The target is an AlpA family phage regulatory protein from Pseudomonadota.

Target sequence: MQTAPQSSEQSNSPPIPIKALRIKDVLEKTGLSRTHTYRLIERGDHPKPIQLSERVFLWDEADIDEWLIAKFKEAR

Starting nanobody, numbered sequentially along the chain: EVQLQASGGGLVQPGGSLRLSCAASGITFLIYSMSWYRQAPGKQREVVATIYLFGPTEYQDSVEGRFTISRDMAKNTVYLQMNSLKPEDTAVYFCNALVIGDEGEYYWGQGTQVTVSS

Computed backbone of the complex, before any changes:
Amino acid sequence: MQTAPQSSEQSNSPPIPIKALRIKDVLEKTGLSRTHTYRLIERGDHPKPIQLSERVFLWDEADIDEWLIAKFKEAR
Amino acid sequence: EVQLQASGGGLVQPGGSLRLSCAASGITFLIYSMSWYRQAPGKQREVVATIYLFGPTEYQDSVEGRFTISRDMAKNTVYLQMNSLKPEDTAVYFCNALVIGDEGEYYWGQGTQVTVSS
Repeated sequence: MQTAPQSSEQSNSPPIPIKALRIKDVLEKTGLSRTHTYRLIERGDHPKPIQLSERVFLWDEADIDEWLIAKFKEAR
Repeated sequence: EVQLQASGGGLVQPGGSLRLSCAASGITFLIYSMSWYRQAPGKQREVVATIYLFGPTEYQDSVEGRFTISRDMAKNTVYLQMNSLKPEDTAVYFCNALVIGDEGEYYWGQGTQVTVSS
């Protein structure tokens, strides 16, 4: 059952597939170096990973995509 | 690879204070968490305090309120401010980092001796 907080506007769209990325996938998608990416993460200027397990860290591809879109819009 | 350098141990009287430092150096890394462990003679190594990159700090019950873990992101250094020290705090203190590379990897520093005695 849907919870009360969900927007009715989203009920008409198909669910967006979730894709988890590892750091290598993030770097490939953004085109940034590992060092630069880590510095941005430390400053709070890049999407954060989640810790799925003790040694596994993942990014949500949608967060990376939204971040990139925002960056390109800022440059315009 | 990451190298951890712990320092700041010493001899102090009960009720005194010490500040431990753990500096991380190496090639490209992102530290997800830093922890201080301690090991008293004849006892198992135990976690004392942990600080997470984006999240809270955690403390062993016996040190909460007396110890404060903090982080200097620019220096990749974590501190353990130890106040109101007791003889029971006597131990070798180790720092440990969980580093994000392709997978999470744990790194250990050398220990620094803390002795609380009259």

All structures and binding changes here are computed predictions, not lab measurements.

## Step 1: S33G

Does the binder need its serine at CDR1 position 33? S33G is predicted to be harmless, ranking about level with the start. Neither residue makes a steady target contact. Elsewhere, binder G101 gains a backbone hydrogen bond to target Y38, while binder Y106 loses its hydrogen bond to target E54. The starting design remains the current lead.

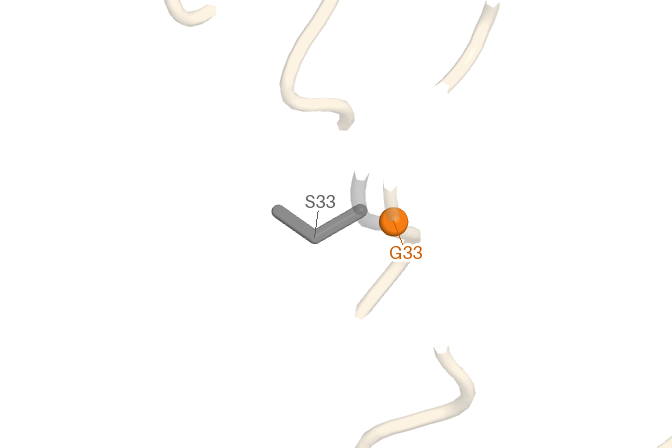
S33G, with old in gray and new in orange; target residues, blue in other close-ups, are too distant to appear. The close-ups each come from a single predicted structure, whose polar contacts are dashed; the discussion ignores those that don't recur across predictions.

## Step 2: G104R

What happens when a CDR3 glycine becomes arginine? G104R ranks worse and is dropped. The glycine makes a backbone-to-backbone hydrogen bond with target R55, whereas the mutant cannot be placed reliably on the target. Repulsion between the two arginines is a plausible cause.

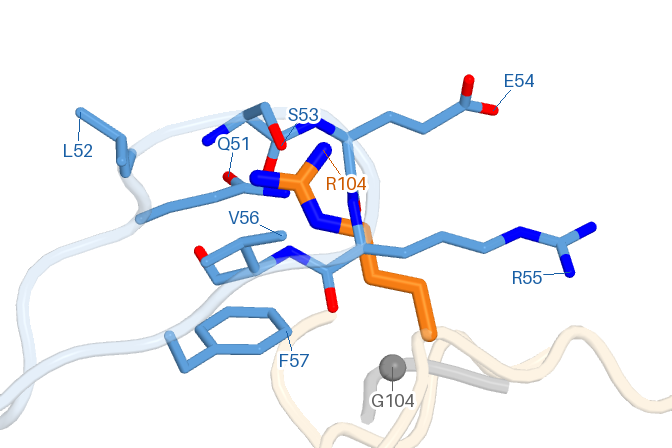
G104R overlaid on the earlier pose, beside target residues Q51 through F57.

## Step 3: Y32S/I100M/G104Y/Y106R

How does the binder respond to changes in both CDR1 and CDR3? Computed binding goes up with Y32S/I100M/G104Y/Y106R, which becomes the current lead.

In CDR1, bulky Y32 rests against target Q51 and F57; the small serine instead hydrogen-bonds to Q51 and the backbone of target E54. In CDR3, M100 keeps isoleucine's contact with target F57 and trades a backbone hydrogen bond to target Y38 for packing. Binder Y104 lies against target R55 in place of glycine's backbone bond. Binder R106 turns a hydrogen bond with target E54 into a salt bridge, although it sits near the like-charged R55.

The pose also shifts, bringing binder Y52 against target Q51, S53 and E54. No single mutation can take the credit.

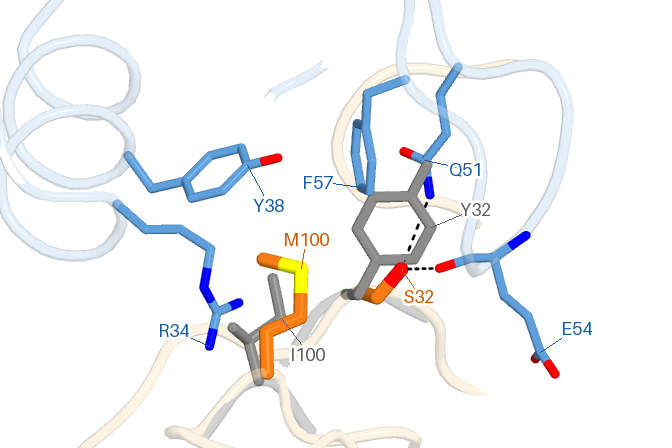
I100M and Y32S, with the old binder overlaid on the new pose, near target R34, Y38, Q51, E54 and F57.

## Step 4: S33G/G55K

What if S33G returns alongside a lysine in CDR2? S33G/G55K ranks better, and both mutations are carried forward. Binder G55 only grazes target Q51, but lysine's long side chain lies along Q51, L52 and S53. Binder position 33 gives up a hydrogen bond it now makes to target E54. The added packing makes the lysine the likelier contributor, though the neutral result for S33G alone comes from a different pose.

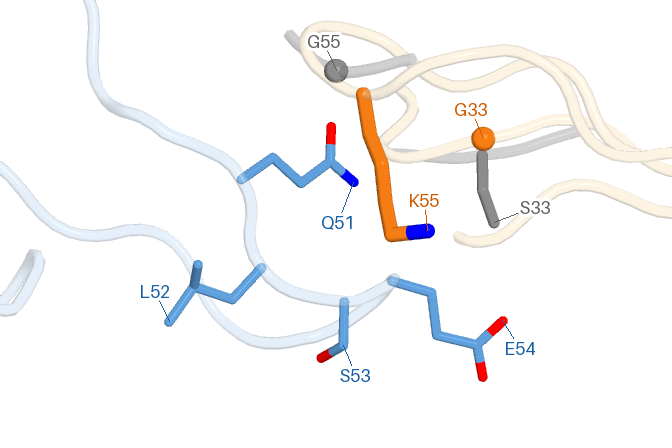
G55K and S33G beside target Q51, L52, S53 and E54.

## Step 5: F29V/L30I/L53G/Y104W

Can hydrophobic residues be exchanged across all three loops? Predicted affinity is far lower for F29V/L30I/L53G/Y104W, so it is set aside. In the current lead, F29 brushes target T35 and Y38, L30 sits against target Y38, I41 and E42, the L53 backbone bonds to target Q51, and Y104 contacts target R55 and F57. The mutant has no dependable pose, leaving the responsible mutation unclear.

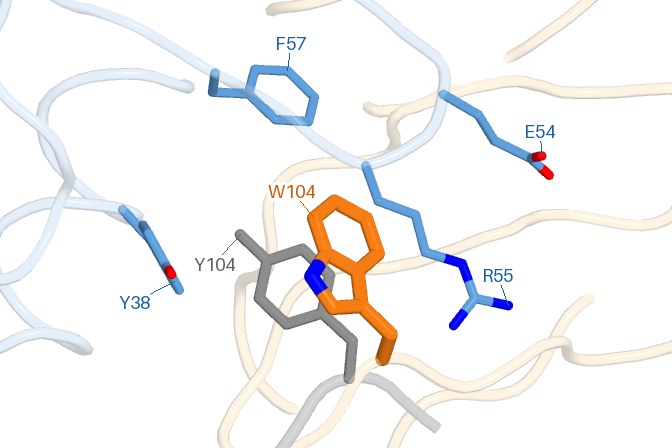
Y104W with target Y38, E54, R55 and F57.

## Step 6: K55H/R106N

How much do the positive side chains at binder positions 55 and 106 matter? K55H/R106N is predicted to destabilize the complex severely and is not kept. It removes the lysine lying along target Q51 to S53 and the arginine paired with target E54. The new contacts are uncertain, but both replacements are shorter, and asparagine cannot form a salt bridge, so lost reach and charge may both count.

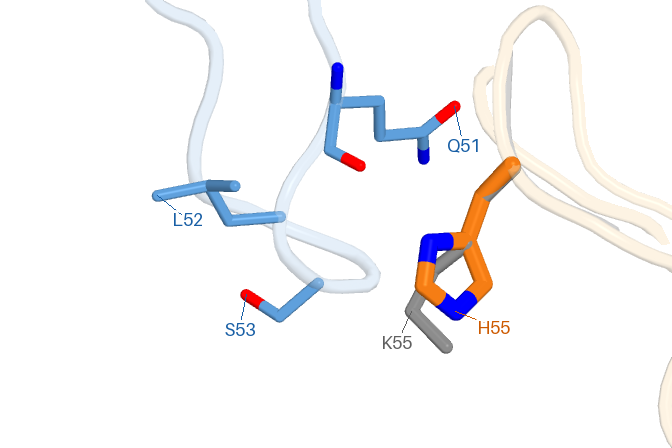
K55H next to target Q51, L52 and S53.

## Step 7: F54K

Can lysine stand in for an aromatic ring in CDR2? F54K ranks far worse, and phenylalanine stays. Binder F54 nestles among target I41, K48, P49 and F57, while the lysine variant finds no convincing placement. This largely nonpolar patch probably suits a ring much better than a charge, especially with K48 already positive.

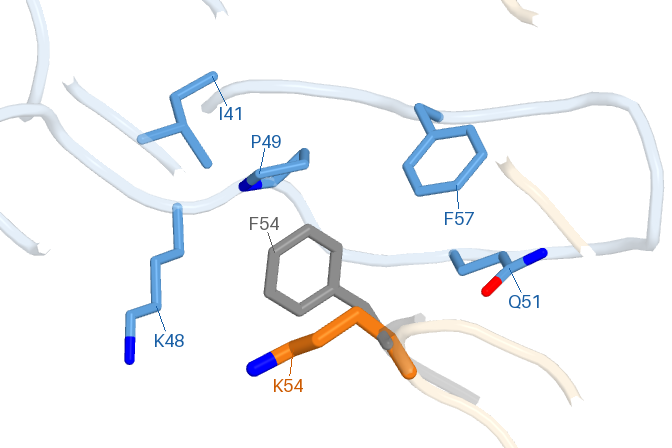
F54K among target I41, K48, P49, Q51 and F57.

## Step 8: L98H/G101E

What do more polar residues do in CDR3? Computed binding goes down with L98H/G101E, and the current lead stands. Binder L98 touches target E54 and R55, but histidine keeps only E54. Binder E101 merely skims target R34 and Y38, forming no salt bridge. Binder K55 also loses target L52, and binder Y104 loses target F57, so thinner packing may explain the decline.

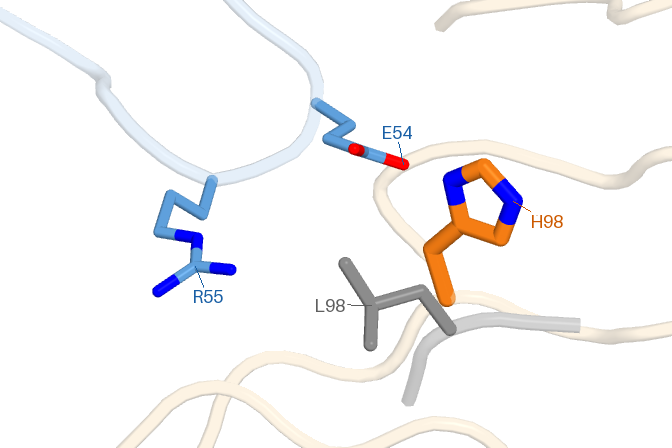
L98H beside target E54 and R55.

## Step 9: F29D/S32H

How does CDR1 take to aspartate and histidine? F29D/S32H is predicted to be very harmful and is discarded. Binder F29 has only glancing contacts, but S32 fits closely, hydrogen-bonding to target Q51 and the E54 backbone while touching target F57. Histidine may crowd that spot, although without a trustworthy pose the new charge at 29 cannot be ruled out.

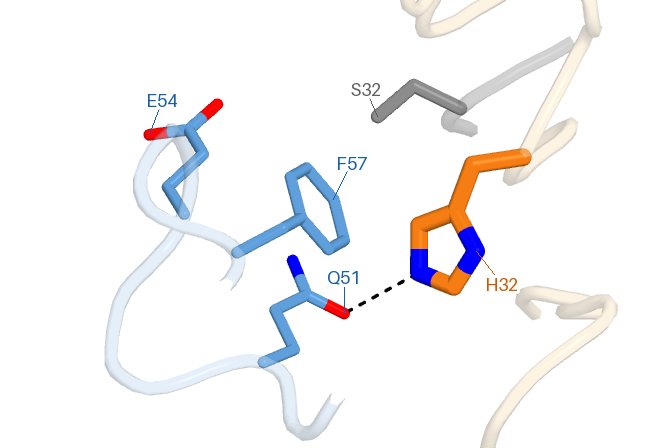
S32H near target Q51, E54 and F57.

## Step 10: L30G/S32T

What about trimming one CDR1 side chain and slightly enlarging another? L30G/S32T ranks far worse and goes no further. Glycine removes the leucine that covers target Y38, I41 and E42, while threonine adds a methyl group where serine meets target Q51, E54 and F57. Either could be costly, and the modelled complex is too uncertain to separate them.

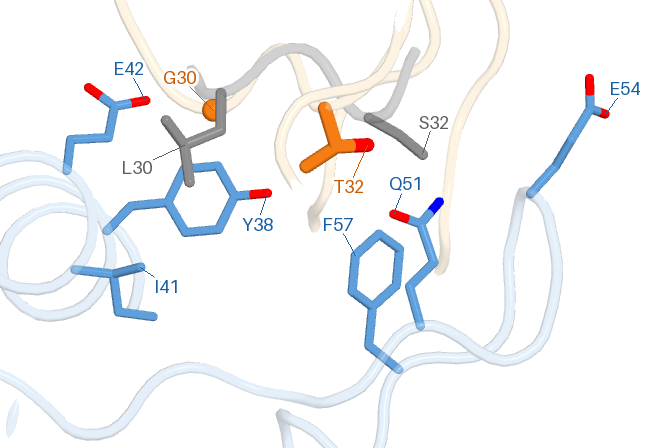
S32T and L30G with target Y38, I41, E42, Q51, E54 and F57.

## Step 11: L98F

Does a phenyl ring suit CDR3 position 98? L98F is predicted to stabilize the complex and joins the current lead. Phenylalanine contacts the same target residues as leucine, E54 and R55, perhaps covering their side-chain carbons more fully.

Its neighbors adjust too. Binder L30 reaches target F57, binder M100 reaches target R55, and binder R106 no longer sits close to that arginine's charge. These gains may outweigh the loss of a hydrogen bond from binder S32 to target Q51 and of packing between binder Y104 and target F57.

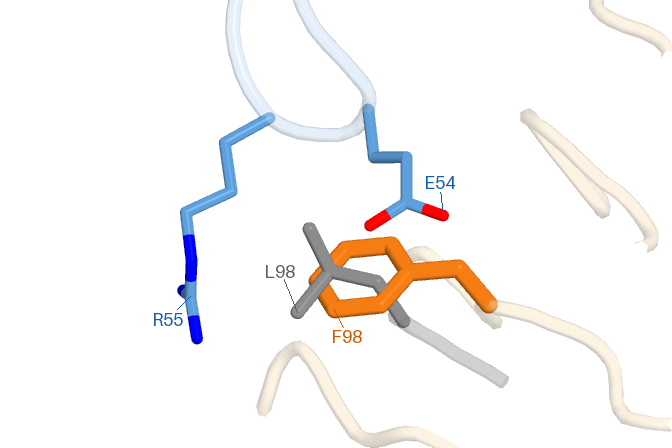
L98F against target E54 and R55.

## Step 12: S35W/F98Y/G101T/R106K

What comes of a CDR1 tryptophan plus three modest CDR3 changes? Computed binding falls sharply for S35W/F98Y/G101T/R106K, and none is retained. Binder S35, F98 and R106 all lie near target E54, while the G101 backbone bonds to target R34. Crowding around E54 or lost glycine flexibility could be responsible, but no reliable pose emerges to settle it.

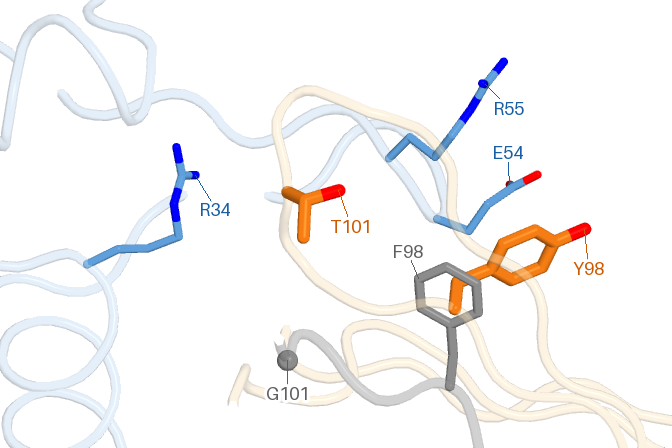
F98Y and G101T near target R34, E54 and R55.

## Step 13: S32N

Can another small polar residue replace serine in CDR1? S32N alone makes predicted affinity far lower, so serine stays. Asparagine preserves the contacts with target Q51, E54 and F57, so these do not explain the drop. Elsewhere, binder L30 loses target F57 and binder M100 loses target Y38, suggesting that extra bulk here disturbs the surrounding packing.

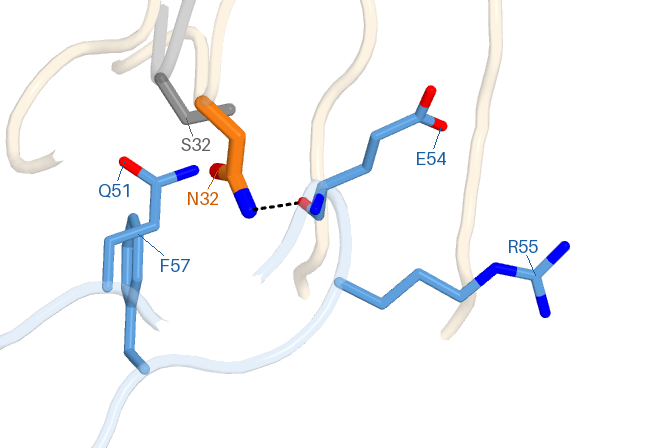
S32N with target Q51, E54, R55 and F57.

## Step 14: L30D/Y52T/M100L/Y104R

What if four packing residues change, two of them gaining a charge? L30D/Y52T/M100L/Y104R ranks far worse and is left behind. Binder L30 and M100 share target Y38 and F57, binder Y52 leans on target Q51 and E54, and binder Y104 lies against target R55. The mutant's placement is unresolved. Aspartate near target E42 and arginine near R55 could add repulsion to the loss of packing.

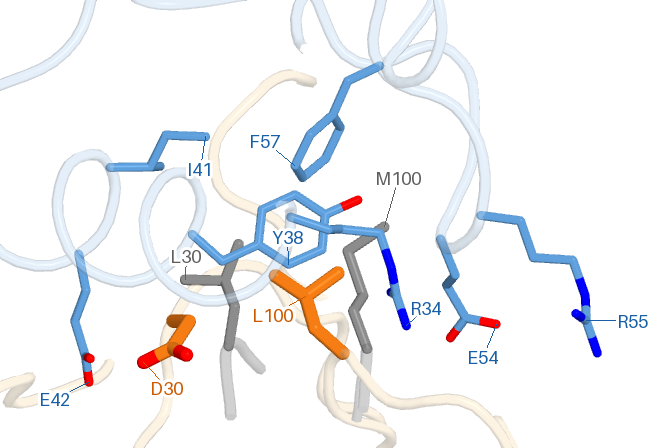
M100L and L30D overlaid on the earlier pose, with target residues including Y38, E42, R55 and F57.

## Step 15: L30F

Does swapping leucine for phenylalanine work in CDR1? L30F is predicted to be strongly harmful, and leucine is kept. The ring still touches target Y38 and E42 but loses leucine's contacts with target I41 and F57. Shape seems to matter as much as hydrophobicity, with a branched side chain fitting where a flat ring does not.

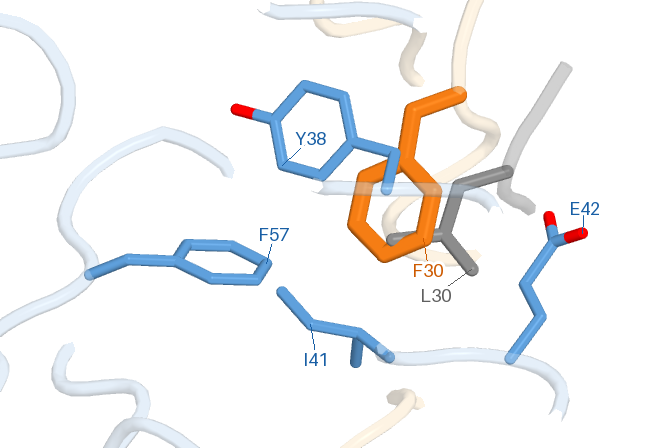
L30F beside target Y38, I41, E42 and F57.

## Step 16: D102P

What does proline do in the middle of CDR3? Predicted affinity is higher with D102P, making this the current lead. Both residues hydrogen-bond to target R34 through the backbone, but binder Y104 now also packs against target R34 and Y38. Proline restricts backbone motion and may hold the loop in a shape that seats the tyrosine better.

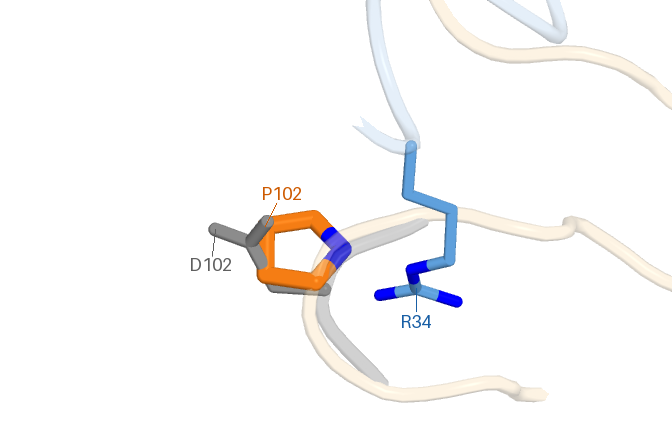
D102P next to target R34.

## Step 17: Y104N

Is a smaller hydrogen-bonding residue enough at CDR3 position 104? Y104N ranks worse, so tyrosine remains. Asparagine keeps a hydrogen bond to target R34 but loses the one to target Y38, along with the ring's packing against R34, Y38 and R55. Backbone bonds from binder F54 to target Q51 and binder P102 to target R34 also disappear. The ring's broad surface appears to matter.

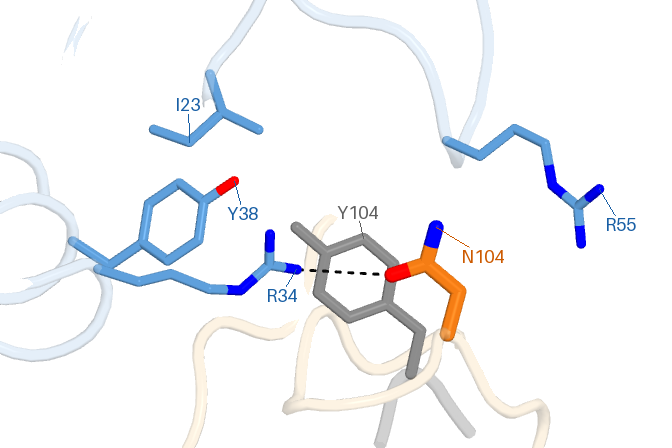
Y104N among target I23, R34, Y38 and R55.

## Step 18: F29Y/S32K

How do tyrosine and lysine fare in CDR1? F29Y/S32K is predicted to destabilize the complex greatly and is rejected. Binder F29, now resting on target T35, gains only a hydroxyl, whereas S32 becomes long and charged beside target Q51, E54 and F57. No clear pose results. Crowding at 32 would fit the other enlargements of this serine, though it is not isolated here.

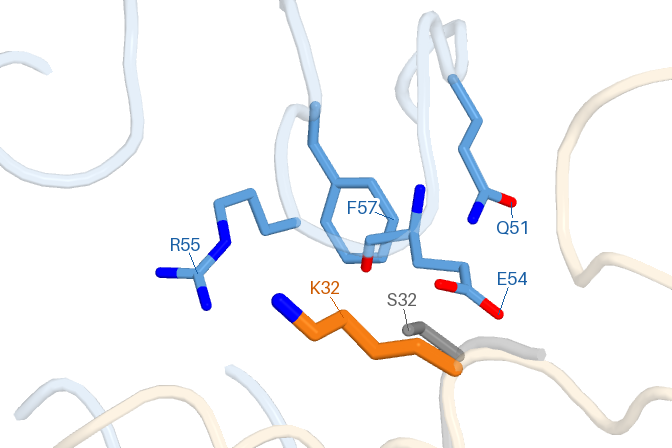
S32K overlaid on the earlier pose, near target Q51, E54, R55 and F57.

## Step 19: P102A

Can alanine do proline's job in CDR3? Computed binding drops steeply with P102A, and proline stays. Alanine loses the backbone bond to target R34 and has no steady contact of its own. Although binder M100 picks up target W59, binder L30 leaves target Y38 and F57, and binder S32 loses its backbone bond to target Q51. Such distant effects suggest that proline's hold on the loop supports the wider interface.

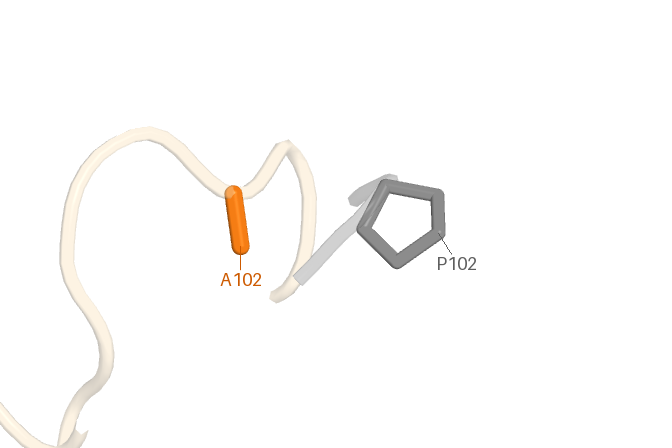
P102A, with the old binder overlaid on the new pose and no target residue near enough to draw.

## What this target wants

The best design is the one from step 16, which ranks far better than the start and has a confidently predicted interface. It carries Y32S/S33G/G55K/L98F/I100M/D102P/G104Y/Y106R.

Final sequence: EVQLQASGGGLVQPGGSLRLSCAASGITFLISGMSWYRQAPGKQREVVATIYLFKPTEYQDSVEGRFTISRDMAKNTVYLQMNSLKPEDTAVYFCNAFVMGPEYERYWGQGTQVTVSS

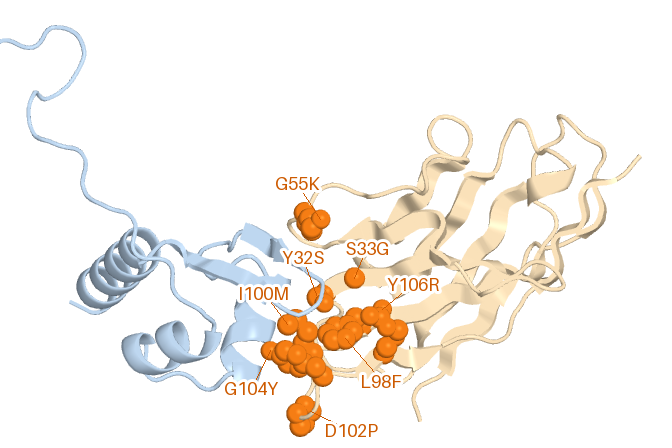
The final complex, with the target pale blue, the binder pale orange and the changed side chains as orange spheres.

The predictions favor well-fitted nonpolar side chains over target Y38, I41 and F57: leucine at binder position 30, phenylalanine at 54 and methionine at 100, though the methionine is never tested alone. Along target Q51 to E54, they favor a small serine at binder position 32, backbone hydrogen bonds from 53 and 54, and packing from Y52 and K55.

Around target E54 and R55, the preferred binder has phenylalanine at 98 and a salt-bridging arginine at 106, the latter supported only by combined mutations. Near target R34 and Y38, it has proline at 102, apparently shaping the loop, and tyrosine at 104 for both packing and hydrogen bonds.

The predictions argue against enlarging binder S32, placing a ring at 30, putting a positive charge at 54 or 104, shrinking Y104 or relaxing P102. Even mutations as modest as S32N and L30F sharply lower predicted affinity, so each side chain seems to need the right shape as well as the right chemistry.